The starting design was a nanobody (VHH) of 125 residues, modelled against a bacterial acylphosphatase. Target and binder were modelled together, so every structure and outcome here is a prediction, not a measurement.

Target sequence: MSRVKLRIRGRVQGVGFRHFARLEAEKYGLVGHTKNRIDGSVEIEVQGDKTSIQSFIGAMHIGPGYAEVGSVEITEIEENPYEKTFRVIF

Starting nanobody: DVQLVESGGGSVQAGGSLRLSCAASGKTSNLYLMGWFRQAPGKEREGVAAGFFGGNGRYYADSVKGRFTVSLDNAENTVYLQMNSLKPEDTALYYCAAVRLQRDGGTYTLRFAYWGQGTQVTVSS

Co-folded model of the target and the binder:
């Protein structure tokens, strides 16, 4: 099990990105959260099986229909064993 | 610099199969993932599938899951898309894209840096 933090830049706010991220995380059994940042980026923390996280990263590069993903920054971070769901933070 | 060349497009009857290839050439070190996108006339481009040069993670759009399979050849820096049970709705120009891994300490930055010109897939009923 591992946890990563993603910072996603591009045309990624106001296009349903956080909802897309939650649906994809649930498909792969991943926990964590996603929020918009004031600089226009989307931040995601996602935790679970390494293969599932990799699949999720692939989905984030594609994004929902109107999104245009320019870059994804990925940082390994400490696990949170008590987190049980994936949440959208407003 | 990296160049991507798609091949394998063509015309096929519904229910048929095609295998697309995307070969990367040039400075291909640290390629991290390659993905397939498609665009039908009058529609927005959509992501289709993605595969990774390290690990077993794969992504498939819901519309193609179970019918399409992505695979990679690390030695040749090539990604394949096996398309089975093709439907007229799969008719589109299919593009390949590649992402290179750039490291900055404990942080990795991934960008779609390279795009191919596309290969046409036409599925007739």
């Amino acid at each position: 099990m591992s946890r990563v933090k993603l910072r996603i830049r591009g045309r990624v706010q106001g296009v349903g990105f956080r909802h897309f991220a939650r649906l994809e995380a649930e498909k792969y059994g991943l926990v964590g959260h996603t929020k918009n940042r004031i600089d226009g980026s989307v931040e995601i923390e996602v935790q679970g099986d390494k293969t599932s996280i990799q699949s999720f990263i692939g989905a984030m590069h594609i994004g929902p229909g109107y999104a245009e993903v320019g870059s994804v920054e990925i940082t390994e971070i400490e696990e949170n064993p008590y987190e049980k769901t994936f949440r959208v933070i407003f | 610099d990296v160049q991507l060349v798609e091949s394998g497009g063509g015309s096929v009857q519904a229910g048929g199969s095609l295998r697309l290839s995307c070969a990367a050439s040039g400075k291909t070190s640290n390629l991290y993932l390659m993905g397939w996108f498609r665009q039908a006339p009058g529609k927005e481009r959509e992501g289709v599938a993605a595969g990774f040069f390290g690990g077993n993670g794969r992504y498939y759009a819901d519309s193609v899951k179970g019918r399409f399979t992505v695979s990679l050849d690390n030695a040749e820096n090539t990604v394949y898309l096996q398309m089975n049970s093709l439907k007229p709705e799969d008719t589109a120009l299919y593009y390949c894209a590649a992402v290179r891994l750039q490291r900055d300490g404990g942080t990795y930055t991934l960008r779609f840096a390279y795009w191919g010109q596309g290969t046409q897939v036409t599925v007739s009923s």

Numbering is sequential along each chain, and residues belong to the binder unless identified as the target's. The nanobody straddled a helix and a neighbouring strand. In CDR2, Phe52 and Tyr59 lay along the target's helix between Gln54 and Ile62. CDR3 followed the strand, with Tyr108 and Leu110 pairing backbone to backbone with target Ile74 and Val72. Leu33, Leu110 and Phe112 gathered around target His61. This design was the first parent sequence.

## Mutant 1

With methionine in place of Leu33 and isoleucine in place of Tyr108, the modelled interface improved. Met33 still rested against target His61. Ile108 kept the backbone hydrogen bond to target Ile74 but not the tyrosine's packing, and Thr107 lost its hydrogen bond to target Thr75. These contacts did not explain the gain. Both changes entered the parent sequence.

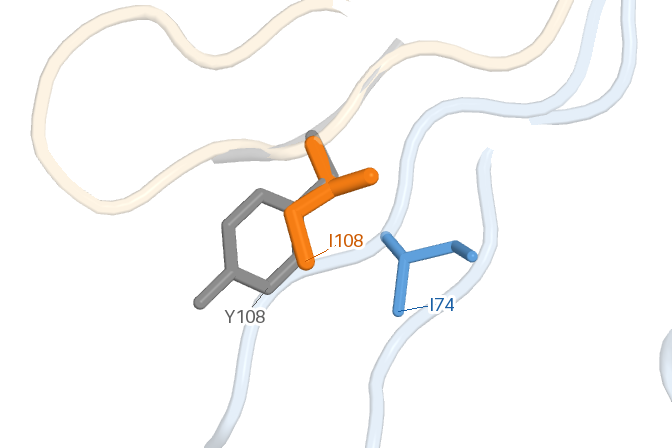
Isoleucine in place of Tyr108 beside target Ile74, with the old side chain gray, the new one orange and the target's residues blue. Only one of the repeated predictions is pictured each time, with dashes for its possible hydrogen bonds; the text goes by what most predictions agree on, which may be fewer bonds.

## Mutant 2

Isoleucine in place of Arg58, phenylalanine in place of Tyr59 and isoleucine in place of Leu110 came out behind in the prediction. All three kept their contacts, but Phe112 slipped off target His61. Isoleucine branches closer to the backbone than leucine, so Ile110 may have disturbed the packing there. The changes were dropped.

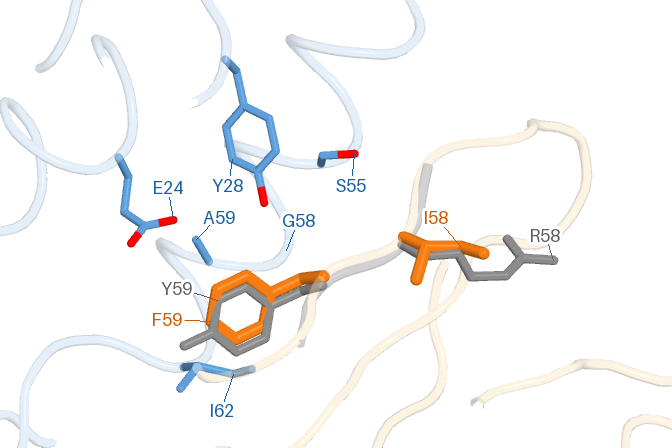
Phenylalanine in place of Tyr59 and isoleucine in place of Arg58, with target Ser55, Gly58, Ala59 and Ile62.

## Mutant 3

This mutant had tyrosine in place of Phe52, isoleucine in place of Thr107 and tryptophan in place of Phe112, and the modelled interaction became much stronger. Tyr52 added hydrogen bonds to the target's backbone at Gln54 and Gly58, while position 107 still only grazed the strand. Trp112, whose ring carries a hydrogen-bond donor, stayed against target His61 and bonded to its backbone. It also paired backbone to backbone with target Gly70.

In the framework, Glu44 and Arg45 reached target Arg11, and Arg45 formed a salt bridge with target Glu68. Phe37 left target Ile62, and Gly54 and Asn56 released target Gln54. The three changes were kept together.

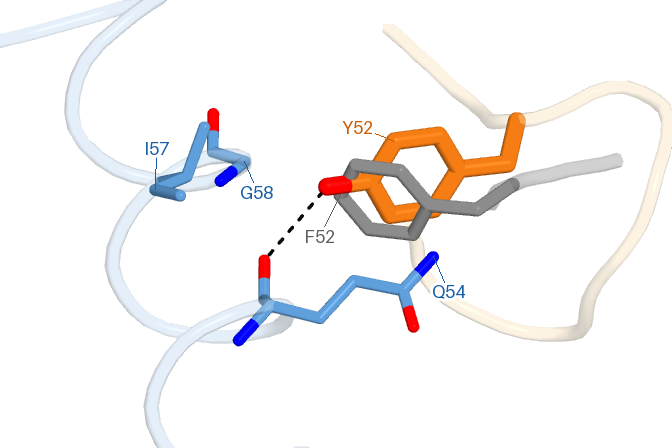
Tyrosine in place of Phe52, with target Gln54, Ile57 and Gly58.

## Mutant 4

Given tryptophan in place of Tyr32, lysine in place of Ile108 and proline in place of Leu110, the modelled interface deteriorated sharply. No reliable pose emerged. Proline lacks a backbone NH and could have broken the pairing with target Val72, although the other changes may have contributed. The parent sequence stood.

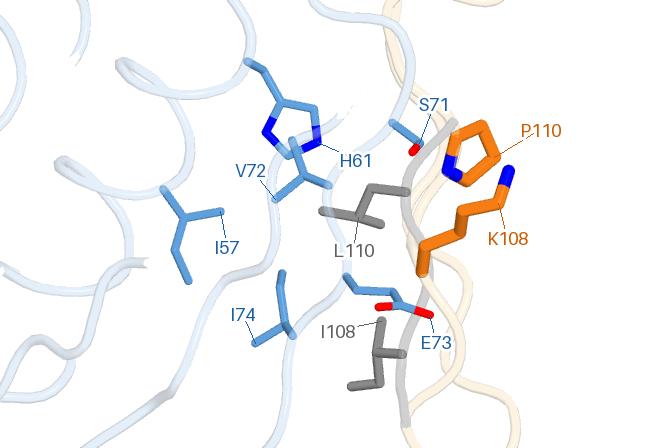
Proline in place of Leu110 and lysine in place of Ile108, with target His61, Val72 and Ile74.

## Mutant 5

Arginine in place of Gly57, arginine in place of Leu101 and methionine in place of Ile107 came out ahead in the prediction. Where glycine had made no lasting contact, Arg57 hydrogen-bonded to target Ser55 and the backbone of target Thr51. Met107 settled against target Glu73, while Arg101 had no stable partner. Nearby, Tyr59 gained a bond to the backbone of target Ser55, and Val99 met target His61. This became the parent sequence.

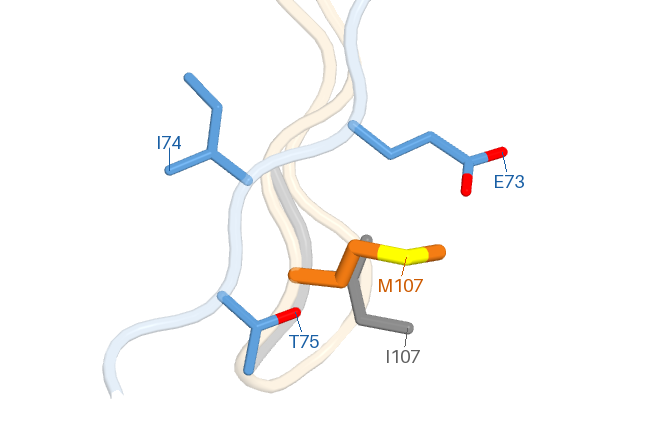
Methionine in place of Ile107, with target Glu73, Ile74 and Thr75.

## Mutant 6

With phenylalanine in place of Tyr59, asparagine in place of Leu110 and phenylalanine in place of Trp112, the modelled interaction became far weaker. The complex could not be placed with confidence. Two side-chain hydrogen-bond donors had gone, and a polar amide had replaced the leucine against target His61 and Ile74. Any of these could have mattered, and none was kept.

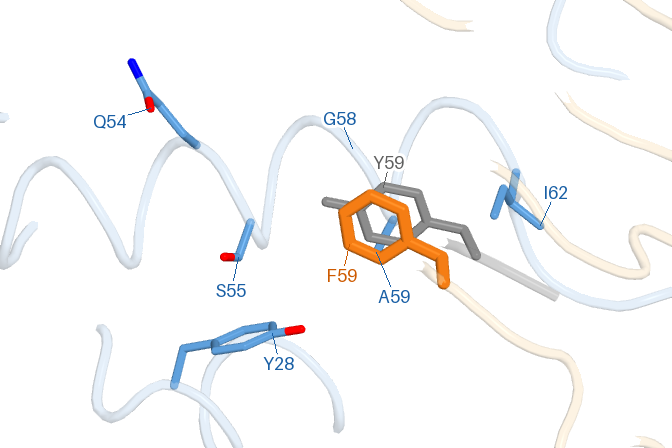
Phenylalanine in place of Tyr59, with target Ser55, Gly58 and Ala59.

## Mutant 7

Arginine in place of Met34 and isoleucine in place of Met107 left the prediction essentially unchanged. Position 34 had no steady contact either way, and isoleucine leaned on target Glu73 as methionine had. The parent sequence was retained.

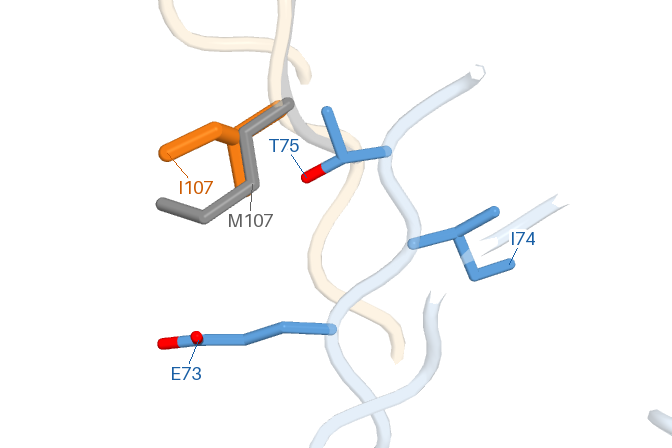
Isoleucine in place of Met107, with target Glu73, Ile74 and Thr75.

## Mutant 8

A mutant with phenylalanine in place of Ser29 and arginine in place of Asp104 drew level in the prediction. Neither position engaged the target before or after, which probably explains why added bulk and a reversed charge mattered so little. Neither change was adopted.

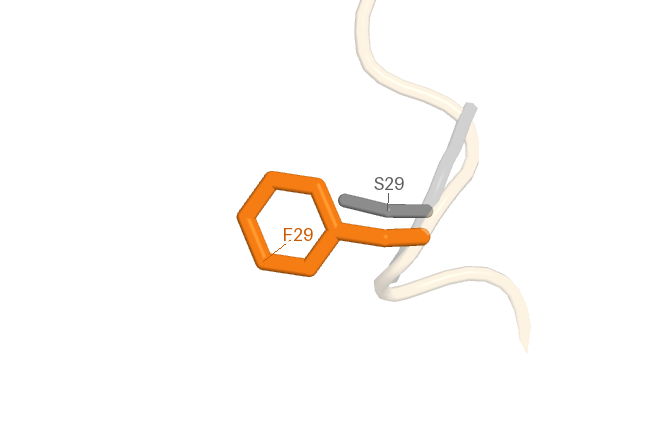
Phenylalanine in place of Ser29, with no target residue near enough to be drawn.

## Mutant 9

The changes were phenylalanine in place of Tyr52, serine in place of Gly106 and lysine in place of Arg111, and the modelled interface held steady. Phe52 traded the hydrogen bond to target Gly58 for packing, Ser106 stayed peripheral, and Lys111 took over the contact with target Ser71. The hydroxyl of Tyr52 thus seemed dispensable, which hinted that Trp112 had mattered more in mutant 3. The parent sequence stayed.

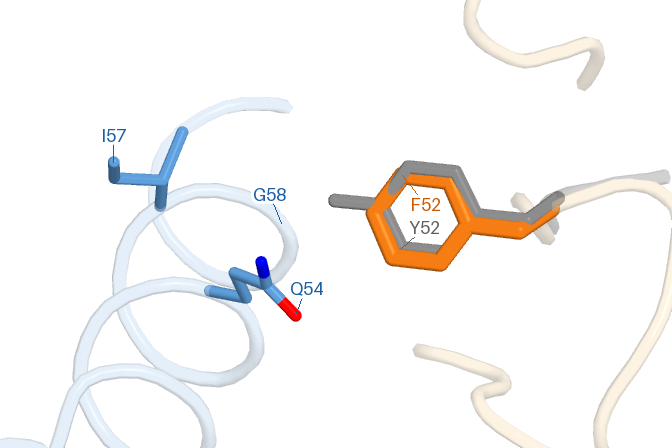
Phenylalanine in place of Tyr52, with target Gln54, Ile57 and Gly58.

## Mutant 10

With serine in place of Gly54, glycine in place of Arg57 and isoleucine in place of Met107, the modelled interaction was about as strong as before. Ser54 found no partner. The contacts of Arg57 and Met107 faded, while Tyr52 touched target Gln54 and Thr109 touched target Glu73. Undoing two changes from mutant 5 cost little, leaving that earlier gain without a clear cause. Nothing was carried forward.

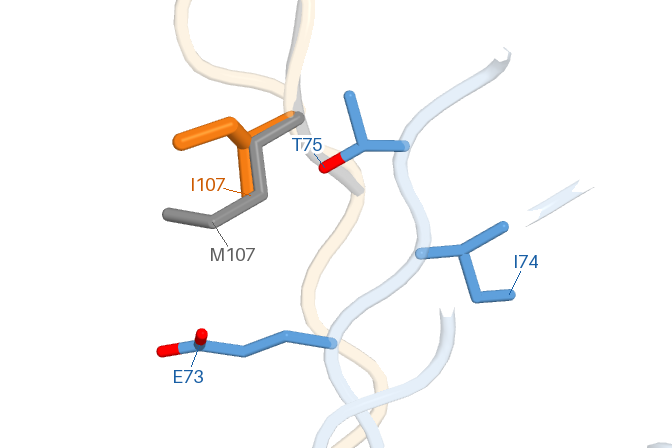
Isoleucine in place of Met107, beside target Glu73, Ile74 and Thr75.

## Mutant 11

Isoleucine in place of Ala50, glutamine in place of Leu110 and isoleucine in place of Arg111 fell far behind in the prediction. Ile50 reached target His61 as well as Ile62, and Ile111 still touched target Ser71. Gln110 kept the strand pairing but hydrogen-bonded to target His61 where leucine had packed. Lys65 also approached the like-charged target Lys27. Crowding or poorer nonpolar packing around the histidine may have been responsible. The mutant was discarded.

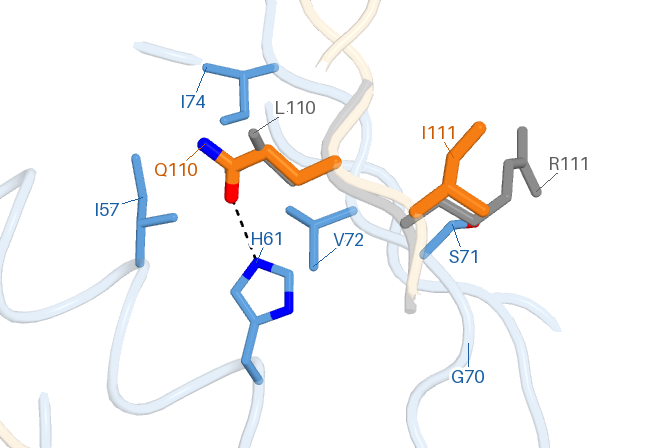
Glutamine in place of Leu110 and isoleucine in place of Arg111, with target His61, Ser71, Val72 and Ile74.

## Mutant 12

Aspartate in place of Ser29 and threonine in place of Gln102 made no appreciable difference to the prediction. Both positions remained without stable contacts, and Trp112 lost its packing against target Gly70 at no evident cost. The parent sequence was kept.

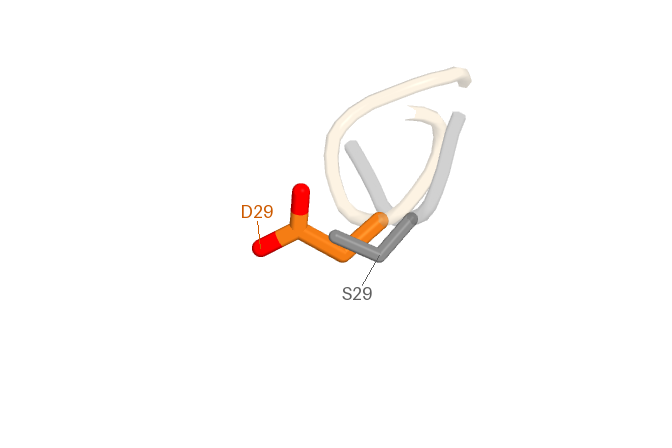
Aspartate in place of Ser29, with no target residue within drawing range.

## Mutant 13

Carrying arginine in place of Met34, aspartate in place of Asn56 and threonine in place of Met107, this mutant matched the parent sequence in the prediction. Positions 34 and 56 made no steady contact. Thr107 lay against target Glu73 and hydrogen-bonded to target Thr75, so this spot apparently accepted polar and nonpolar side chains alike. The changes were set aside.

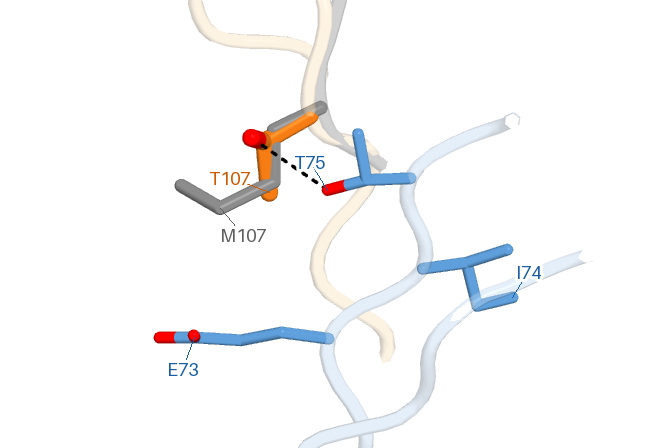
Threonine in place of Met107, with target Glu73, Ile74 and Thr75.

## Mutant 14

With threonine in place of Tyr32, phenylalanine in place of Leu110 and serine in place of Trp112, the modelled interface deteriorated severely. No dependable pose was found. Tyr32 had only brushed the target, so the likelier causes lay beside target His61, where one side chain grew and another lost its whole ring system. None of the changes was kept.

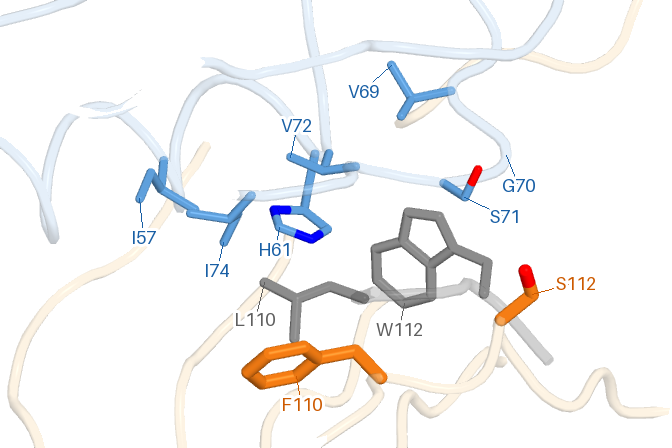
Phenylalanine in place of Leu110 and serine in place of Trp112, laid onto the parent's pose, with target His61, Gly70, Val72 and Ile74.

## Mutant 15

Serine in place of Arg57 and valine in place of Thr109 left the modelled interaction much as it was. The short serine lost the arginine's hydrogen bonds and merely skimmed target Gln54 and Ser55. Val109 packed against target Glu73 and Tyr52 against target Gln54, perhaps compensating. The parent sequence remained.

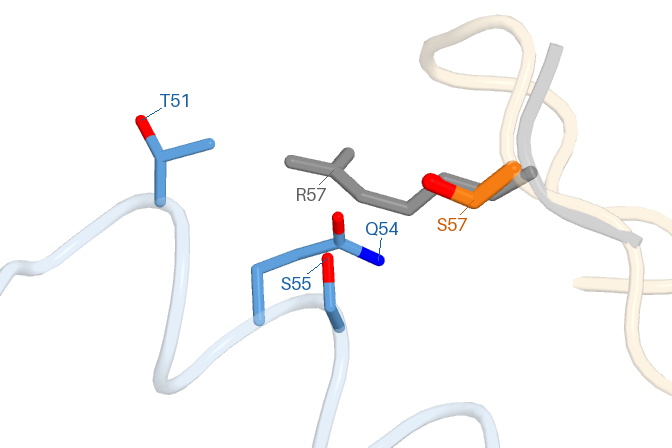
Serine in place of Arg57, with target Thr51, Gln54 and Ser55.

## Mutant 16

With glycine in place of Arg57 and threonine in place of Gln102, the prediction again hardly moved. Position 102 stayed out of contact. The bonds from Arg57 and Tyr59 to the target's helix disappeared, suggesting that they contributed little. Neither change was taken up.

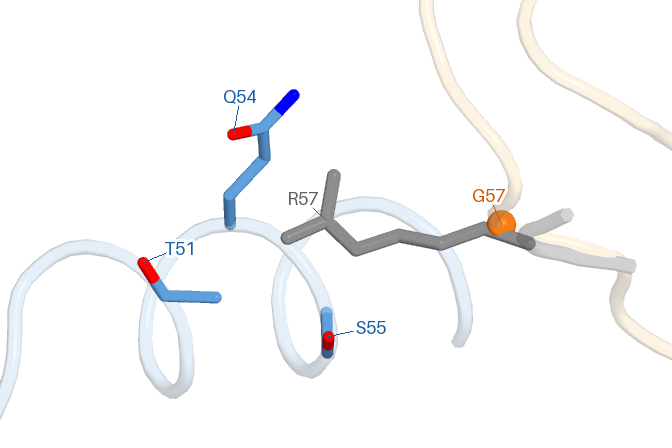
Glycine in place of Arg57, with target Thr51, Gln54 and Ser55.

## Mutant 17

Tyrosine in place of Arg57 and phenylalanine in place of Leu110 made the modelled interaction much weaker. Tyr57 bonded to the target's backbone at Ser55 and Ala59, and Phe110 retained the leucine's contacts. However, Phe37 lost target Glu68, Glu44 lost its packing on target Arg11, and Arg45 lost its bond to that arginine. Either new ring might have shifted the nanobody, and both were dropped.

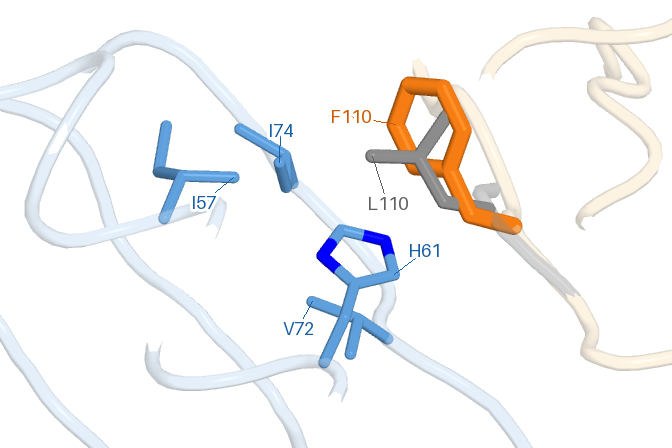
Phenylalanine in place of Leu110, with target Ile57, His61, Val72 and Ile74.

## Mutant 18

A mutant with valine in place of Tyr52, glutamate in place of Gly106 and isoleucine in place of Leu110 came out behind in the prediction. Val52 no longer reached the helix, and Glu106 stayed at the margin. Ile110 kept its contacts, but Met33, Val99 and Trp112 lost their packing on target Gly58, His61 and Gly70, respectively. As in mutant 2, isoleucine accompanied a loosening nearby, though the missing ring at 52 could also have counted. The parent sequence stood.

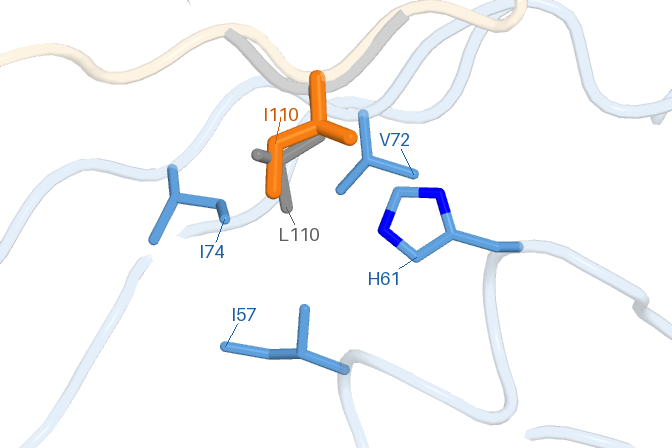
Isoleucine in place of Leu110, with target Ile57, His61, Val72 and Ile74.

## Mutant 19

With lysine in place of Tyr52, tryptophan in place of Tyr59 and tryptophan in place of Leu110, the modelled interface deteriorated greatly. No trustworthy pose resulted. A charge had replaced a ring beside target Gly58, and bulkier side chains may not have fitted against the helix and strand. The changes were rejected.

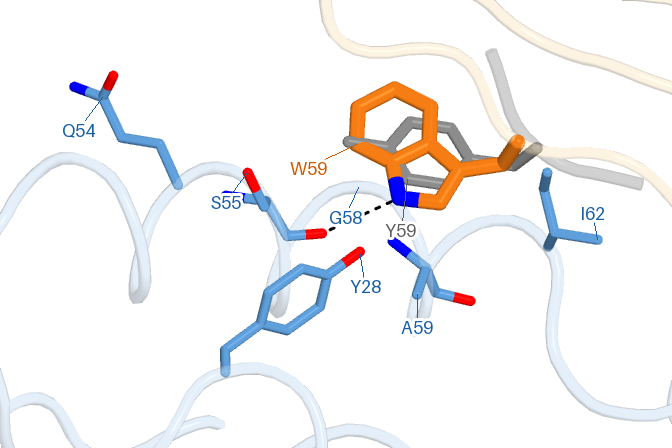
Tryptophan in place of Tyr59, with target Ser55, Gly58, Ala59 and Ile62.

## The resulting design

The best design was mutant 5, which came out far ahead of the start in the prediction and had a confidently modelled interface. It carried Met33, Tyr52, Arg57, Arg101, Met107, Ile108 and Trp112.

Final sequence: DVQLVESGGGSVQAGGSLRLSCAASGKTSNLYMMGWFRQAPGKEREGVAAGYFGGNRRYYADSVKGRFTVSLDNAENTVYLQMNSLKPEDTALYYCAAVRRQRDGGMITLRWAYWGQGTQVTVSS

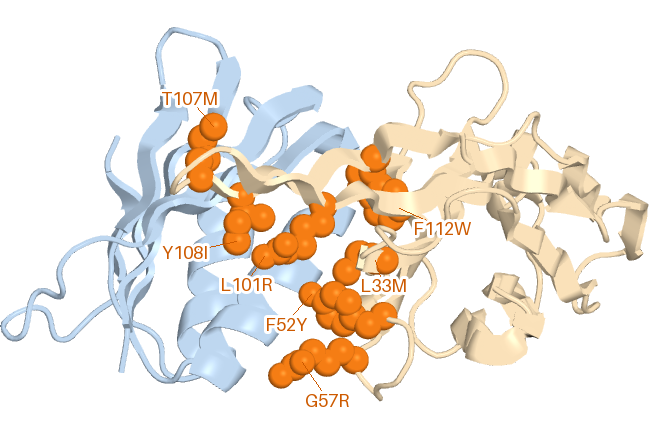
The whole final complex, with the target pale blue, the binder pale orange and the side chains that differ from the start as orange spheres.

The predictions favored a CDR3 paired through its backbone at 108, 110 and 112 with target Ile74, Val72 and Gly70, and nonpolar packing around target His61. Leucine appeared to suit position 110 best, since every mutant that replaced it fell behind, although it was never changed alone. Tryptophan at 112, offering a broad ring and a hydrogen-bond donor, accompanied the largest gain, as did the framework contacts with target Arg11 and Glu68.

Along the helix, the favored designs had tyrosine or phenylalanine at 52 and tyrosine at 59. Position 107 accepted methionine, isoleucine or threonine, position 57 accepted arginine, serine or glycine, and changes away from the interface mostly made little difference. The predictions argued against proline, polar, β-branched or aromatic residues at 110, and against giving up the rings at 52 and 112.